# A minibinder against a Pseudonocardiaceae MarR-type protein

The starting design was a 93-residue helical minibinder that lay against its target, an HTH marR-type domain-containing protein from Pseudonocardiaceae, mainly through helices 3 and 4. All structures and binding effects described here were predicted by a model, and none was measured experimentally.

Target sequence: MTGGAFPVADGGRVDPVVETVGLLLELTEHLKDRFVAVSAEMGVSMAQARTLLRIEGSASMRELAARTRYDASNMTGIVEGLRAKGLVDRRTLSADRRVRLVVLTEEGAALQGRLRGALARNVPAVGELSPADREALRAILLRALRRS

Starting design: PSIDDFSLADLASGDPDPVQAQLDIFEEYVDENADDEEERFRLAEEVYDKLMADVNQLFRENGTDNPEGERLLLFADFFFLFQLLFIRIRRSR

Structure prediction before any mutation:
Amino acid sequence: MTGGAFPVADGGRVDPVVETVGLLLELTEHLKDRFVAVSAEMGVSMAQARTLLRIEGSASMRELAARTRYDASNMTGIVEGLRAKGLVDRRTLSADRRVRLVVLTEEGAALQGRLRGALARNVPAVGELSPADREALRAILLRALRRS
Amino acid sequence: PSIDDFSLADLASGDPDPVQAQLDIFEEYVDENADDEEERFRLAEEVYDKLMADVNQLFRENGTDNPEGERLLLFADFFFLFQLLFIRIRRSR
Repeated sequence: MTGGAFPVADGGRVDPVVETVGLLLELTEHLKDRFVAVSAEMGVSMAQARTLLRIEGSASMRELAARTRYDASNMTGIVEGLRAKGLVDRRTLSADRRVRLVVLTEEGAALQGRLRGALARNVPAVGELSPADREALRAILLRALRRS
Repeated sequence: PSIDDFSLADLASGDPDPVQAQLDIFEEYVDENADDEEERFRLAEEVYDKLMADVNQLFRENGTDNPEGERLLLFADFFFLFQLLFIRIRRSR
């Protein structure tokens, strides 16, 4: 296989759809590298940051495991690390004591906001686009993901 | 190729050549096993589930504050995103 923007190649000619997907994957690699760096700057592991970003005020342990794809054993450890840093609290839902809730603290919500803002600012490829181009790109991505 | 041919050990290097090799193996697997896009998507999900099980095993063995496990998790997401976008774009045409 040859290198380039798209990992699967047939020796020369690239379908424009294939090329577009390859460019999206290349951009995704840059975004994930930035996410790792930003998380480290804020004193959390990538696993902790991914989990923190998935909490909208509160979430159950089951929801977090499903949303992040960490299994239950690993999610327990991640959440304990977040709790030890004062970023989340644990609760048991009084209506059903089997439901374990993870709730953002004020510090957790503040860090979540800073993570989101820093990720937006630390993507030069997107940050260098004009506001009009960013809006056009957003619209295209929403259609591709069927969220428009 | 079989589901067991997909290995995170090769991907741990961070070298794009192992990524290309895994994608090539996936294309052969699809060519041998899928008759349409629905089957291709199902096979992509199976590969993703295997890669995620391997990543979760690595985290269980070494802890979740683990740069190598984080890199492999990013790759597993990358692989699946690629297959989803590839399938979805083709279906919208």

Binder helix 3 ran along the target's R69–D71 loop, with N56 hydrogen bonding to the loop and to target N74, and R60 pairing with target D71. Helix 4 began near target M46, passed target K32, and laid F78, F82, L85 and I89 along the largely hydrophobic target surface from V17 to E29.

Each mutant was made from and compared with the working design, the best up to that point. Substitutions are always in the binder, and target residues are identified as such.

## The target's R69–N74 stretch and the start of helix 4

With N56S in helix 3, the modelled interface deteriorated, and the substitution was dropped. The asparagine had hydrogen bonded to the backbone of target R69 and D71 and to target N74, while resting against target Y70. The serine mutant could not be placed on the target with confidence. Serine is polar too, but was probably too short to span these partners.

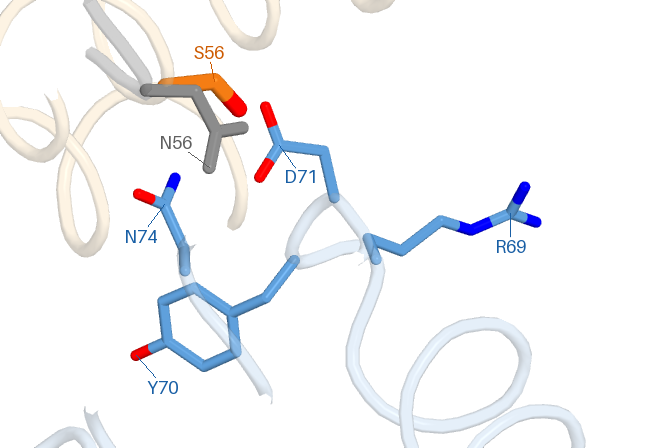
N56S beside target R69, Y70, D71 and N74, with the old side chain in gray, the new one in orange and target residues in blue. These views use one predicted model apiece and draw its polar contacts as dashes; a bond that most other predictions lack is treated as absent in the text.

L74Y in helix 4 left the modelled interface about level and was not kept. Leucine had touched target K32 and M46 and made a backbone hydrogen bond to K32. Tyrosine retained only the packing against K32, and binder Q20 lost touch with target P7. The site apparently had room for a ring but offered it no advantage.

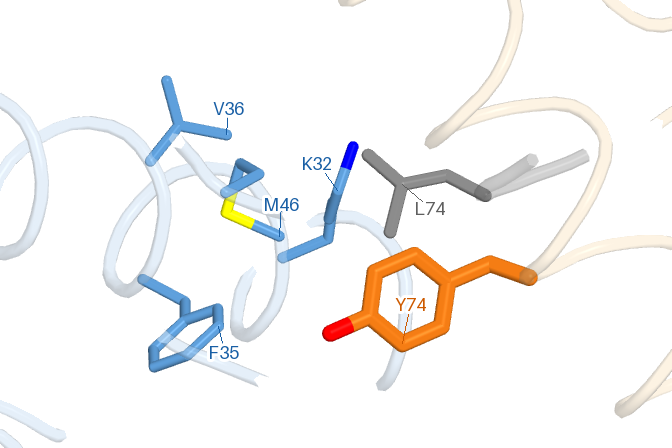
L74Y with target K32, F35, V36 and M46.

L73A improved the modelled interface and became the working design. This helix 4 leucine had sat against target R50 and Y70, whereas alanine touched only R50, and the binder shifted. In the new pose, Y48 hydrogen bonded to target R50, M52 met target Y70, and Q20 moved from target P7 to F6. Binder F78 and F82 lost contact with target L25 and F6, respectively. Removing bulk may have allowed helix 3 to settle more favorably.

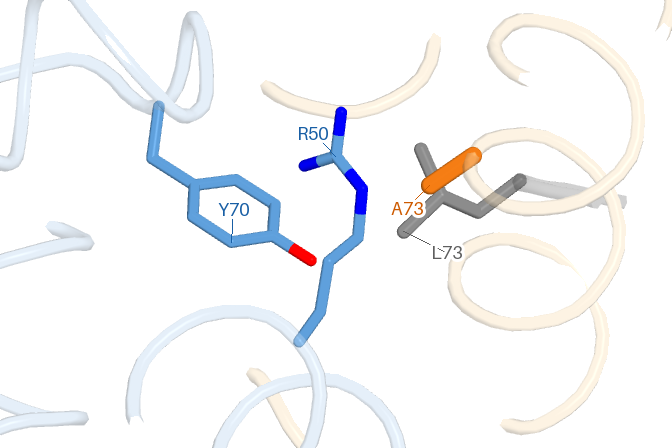
L73A with target R50 and Y70.

When E45R and E70Y were combined, the modelled interface deteriorated sharply, and both were discarded. E45 in helix 3 had formed a salt bridge with target R69, and E70 in helix 4 had hydrogen bonded to the backbone of target M46 and A47. No reliable pose emerged for the mutant. Charge repulsion at 45 and crowding at 70 were both plausible, but their effects could not be separated.

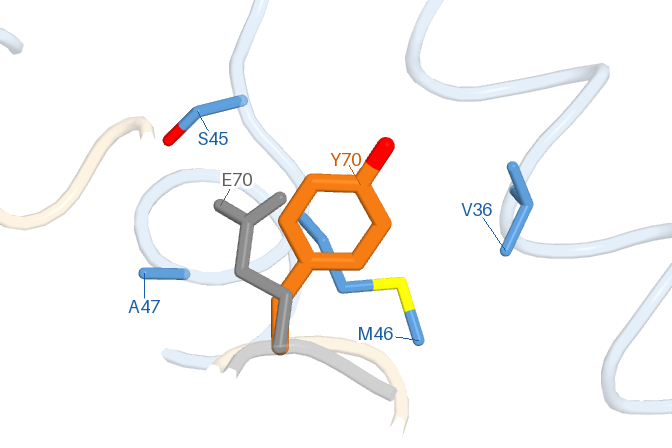
E70Y with target V36, S45, M46 and A47.

## The C-terminal half of helix 4

L81V made no appreciable difference to the modelled interface, so leucine stayed. It had no consistent target contact at this stage, and valine only grazed target L145, leaving little to gain or lose.

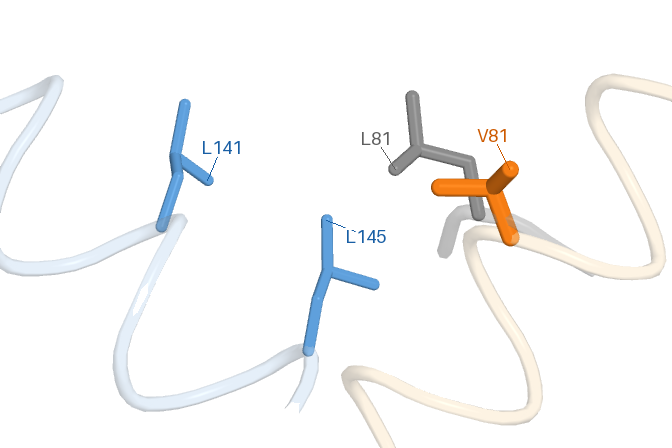
L81V with target L141 and L145.

The modelled interface also held steady with L84V, which was not adopted. Leucine had covered target A144 and L145, while the shorter valine reached only L145. Elsewhere, binder E70 gained a hydrogen bond to target S45, Q20 and L23 left target F6, and F82 left target L24. These changes may have offset one another.

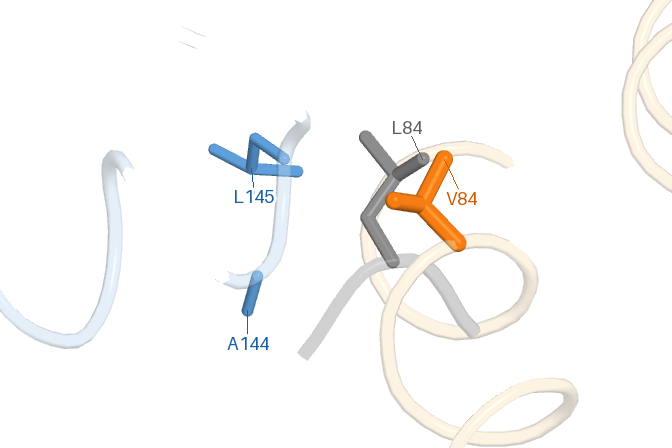
L84V with target A144 and L145.

F82L brought an improvement in the modelled interface and was carried forward alongside L73A. Phenylalanine had lain against target L24, L25 and T28, and leucine kept the contacts with L24 and L25. Binder L23 and R90 lost their contacts with target F6 and V17, respectively. These losses did not explain the gain, though a smaller aliphatic side chain may have fitted the target leucines more easily than a rigid ring.

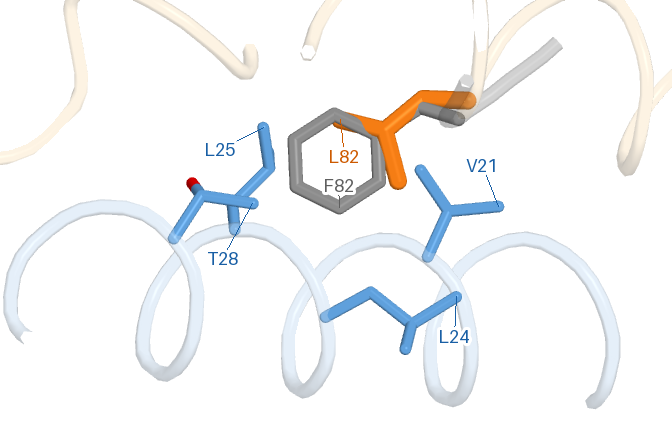
F82L with target V21, L24, L25 and T28.

## Helix 4 beside target M46

E70I caused a large deterioration in the modelled interface and was rejected. Isoleucine still touched target M46 but could not make glutamate's hydrogen bond to its backbone. Far along the helix, binder R88 also lost a hydrogen bond to the backbone of target R143. A branched, nonpolar side chain may have been a poor neighbor for the backbone groups around M46.

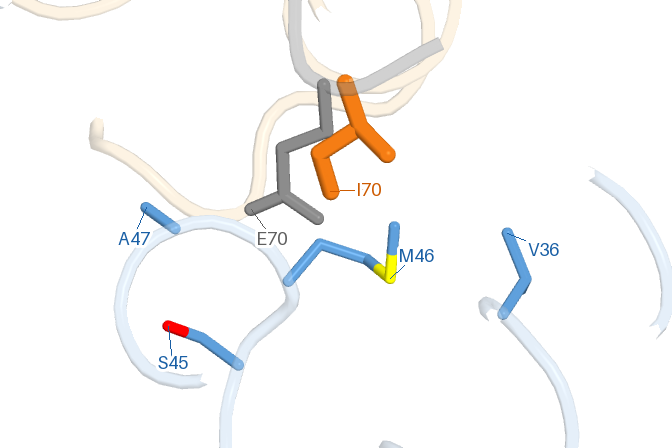
E70I with target V36, S45, M46 and A47.

Together, E70Q and F75G improved the modelled interface, and both joined the working design. Glutamine stayed against target M46 without the backbone hydrogen bond, so losing that bond was unlikely to be the whole problem with isoleucine. At position 75, phenylalanine and glycine alike made only marginal contact with target K32.

The gains appeared in helices 1 and 2. The backbone of L11 hydrogen bonded to target K32, P16 met target E29, and Q20 met target L25. Meanwhile, binder M52 left target R50 and F86 left target V17. Removing the ring may have made room for the binder's N-terminal region, but neither substitution was tested alone.

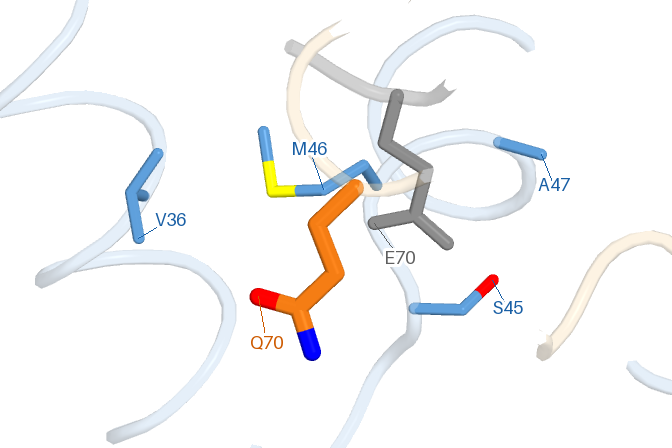
E70Q with target V36, S45, M46 and A47.

## Helix 3 and the binder's N-terminal region

F59N in helix 3 left the modelled interface essentially unchanged and was not retained. The ring had rested on target Y70 and N74, which asparagine only brushed. Binder A73, which by then touched target Y70, lost that contact too. The aromatic packing at 59 seemed to contribute little.

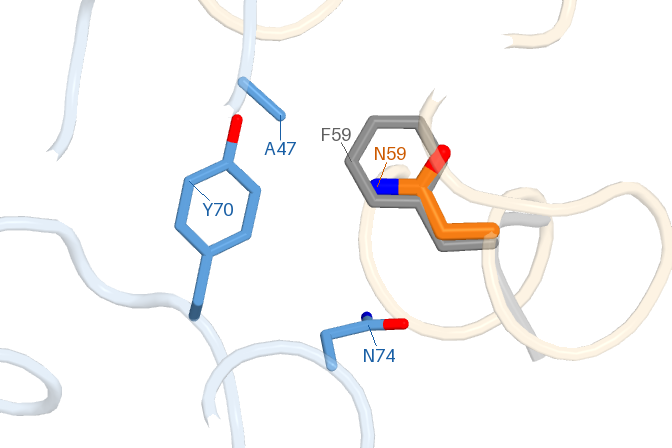
F59N with target A47, Y70 and N74.

The modelled interface deteriorated with L23I in helix 2, so leucine remained. It had only skimmed target V21, whereas isoleucine settled against target L25, and binder Q70 gained hydrogen bonds to target S45 and the A47 backbone. However, the contacts of L11, P16 and Q20 with target K32, E29 and L25 all disappeared. Branching close to the backbone may have displaced this part of the binder.

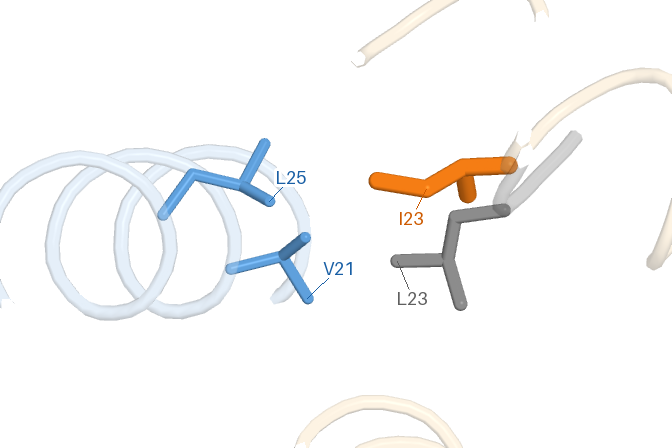
L23I with target V21 and L25.

N56Y made the modelled interface deteriorate severely and was discarded. In place of asparagine's hydrogen bonds to target R69, D71 and N74, there was no dependable pose to inspect. Tyrosine's bulk, like serine's short reach, probably failed to match a site suited to a compact amide.

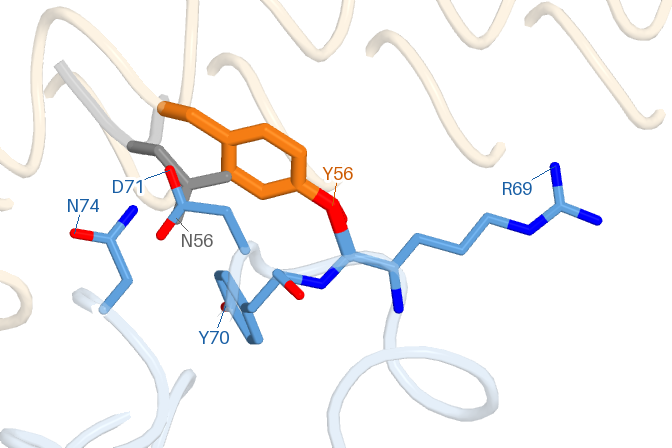
N56Y with target R69, Y70, D71 and N74.

E45D had little effect on the modelled interface, and glutamate was kept. In the working design it now paired with target R147. The shorter aspartate paired with target R69 instead, while binder F41 gained contact with target R146. Either arginine seemed an adequate partner for an acid here.

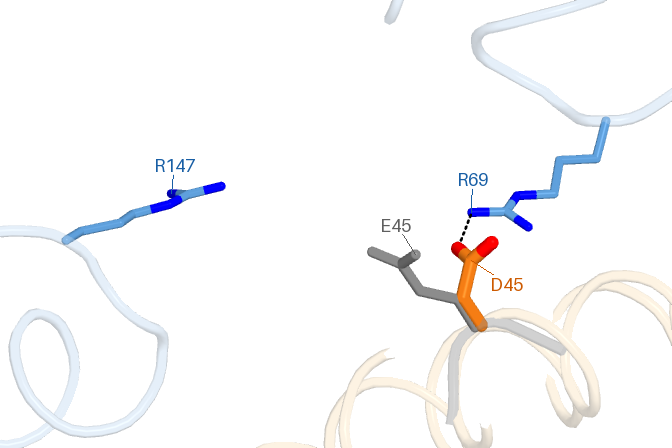
E45D with target R69 and R147.

Pairing I3L with F59N neither improved nor degraded the modelled interface noticeably, and neither was carried forward. Position 3, in the N-terminal loop, made no lasting target contact with either side chain. N59 kept contact with target N74, but both it and binder A73 lost target Y70. The result agreed with that of F59N alone.

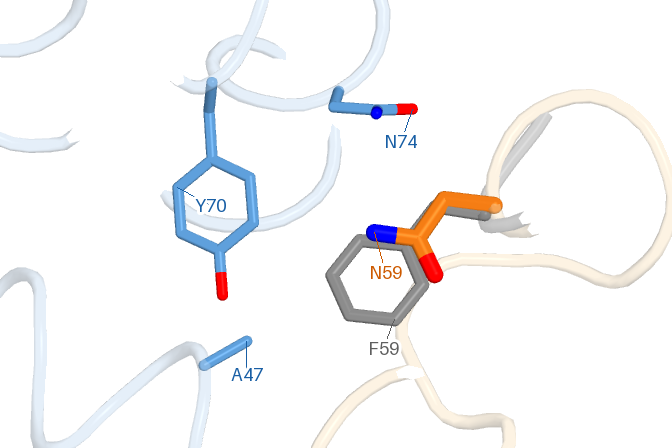
F59N with target A47, Y70 and N74.

## Helix 4 beside target K32

With L74R, the modelled interface deteriorated greatly, and the mutant was set aside. Leucine had by then nestled against target F35 and M46, while arginine lay against target K32, V36 and M46. Binder P16 and F78 picked up target F6 and L25, respectively, but the contacts of L11, P16 and Q20 with target K32, E29 and L25 were lost. Since uncharged tyrosine had been tolerated earlier, the likely problem was a positive charge in a hydrophobic site next to a lysine.

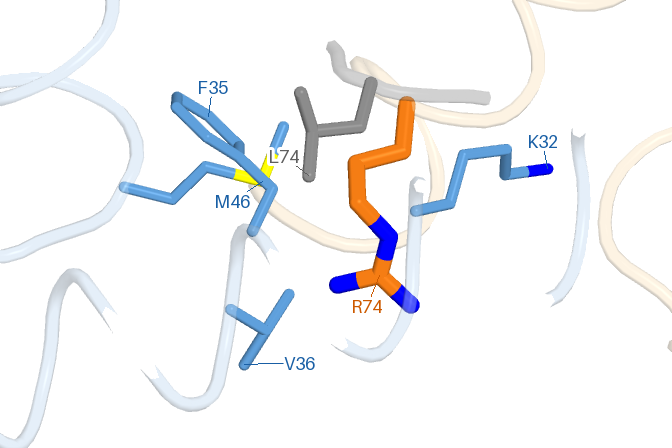
L74R with target K32, F35, V36 and M46.

F78D led to a deterioration of the modelled interface and was not kept. Phenylalanine had spanned target T28, L31 and K32, but aspartate reached only T28 and made no salt bridge with the lysine. Binder L11, P16 and Q20 again lost their target contacts, despite new ones from L23 to target V21 and from Q70 to target S45 and A47. A short, charged group was probably poor cover for this largely nonpolar patch.

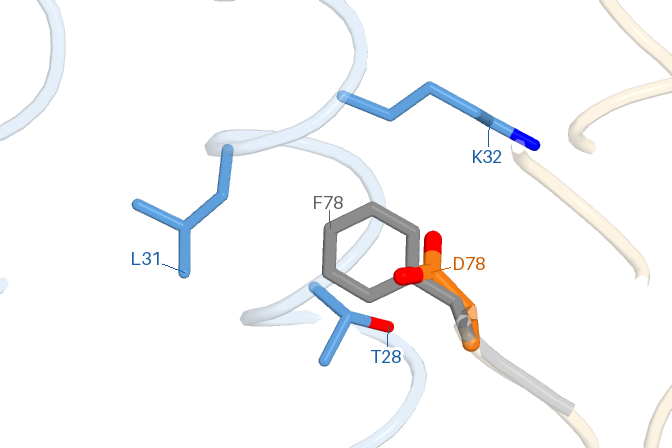
F78D with target T28, L31 and K32.

The modelled interface deteriorated under G75W, so glycine stayed. Tryptophan leaned on target E29 and K32, where glycine had scarcely reached K32, and Q70 gained hydrogen bonds to target S45 and A47. Against this, L11 lost its hydrogen bond to target K32, Q20 left target L25, and R71 lost its salt bridge with target E29. The large ring may have taken space needed for those interactions.

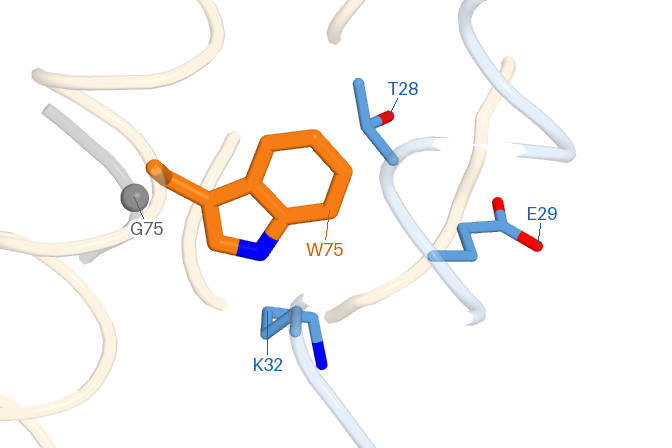
G75W with target T28, E29 and K32.

## Position 56 and the target loop

N56R also saw the modelled interface deteriorate, and asparagine was retained. Arginine kept the hydrogen bond to the backbone of target R69 and lay along the loop, but lost the bonds to target D71 and N74. Binder Q70 gained contact with target A47, while R71 lost its salt bridges with target E29 and D33. Like serine and tyrosine, arginine apparently could not reproduce asparagine's combination of length and hydrogen-bonding groups.

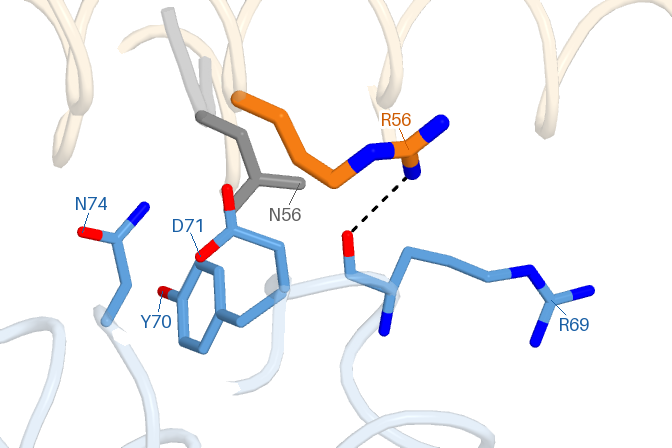
N56R with target R69, Y70, D71 and N74.

## The whole interface

The best design carried E70Q, L73A, F75G and F82L, all in helix 4. Its modelled interface was greatly improved over that of the starting design and was predicted with confidence.

Final design: PSIDDFSLADLASGDPDPVQAQLDIFEEYVDENADDEEERFRLAEEVYDKLMADVNQLFRENGTDNPEGQRLALGADFFFLLQLLFIRIRRSR

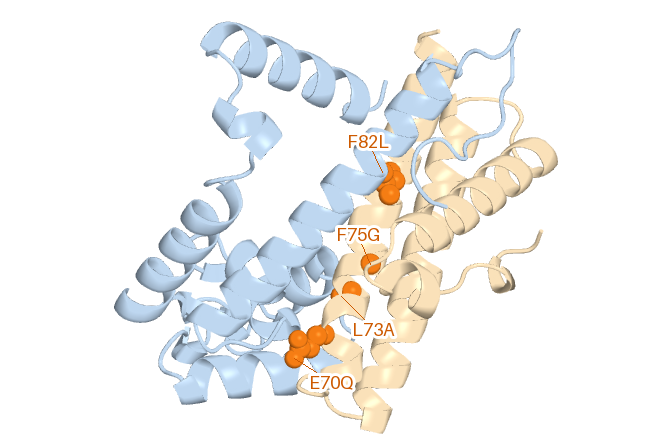
The final complex, with the target in pale blue, the binder in pale orange and side chains that differ from the start as orange spheres.

The predictions favored asparagine at binder position 56, hydrogen bonding to target R69, D71 and N74. Shorter, aromatic and long basic replacements all fared worse. Around it, the final model paired binder E45, D49 and D77 with target arginines, R60 with target D71, and R71 with target E29 and D33. Of these binder positions, only 45 was varied, and it accepted either acid.

Along helix 4, the predictions favored an uncharged, hydrophobic side chain at 74 against target F35 and M46, phenylalanine at 78 over target T28, L31 and K32, and leucine at 82 against target L24 and L25. They preferred alanine to leucine at 73 and a polar, unbranched side chain at 70, with the glutamine gain seen only together with glycine at 75. Positions 59, 81 and 84 tolerated the smaller residues tried.

The substitutions to avoid, by these predictions, were isoleucine at 23 or 70, arginine at 74, aspartate at 78 and tryptophan at 75. Several of these made new local contacts while helices 1 and 2 lost theirs, so the models favored side chains that left the binder's N-terminal region seated against target L25, E29 and K32.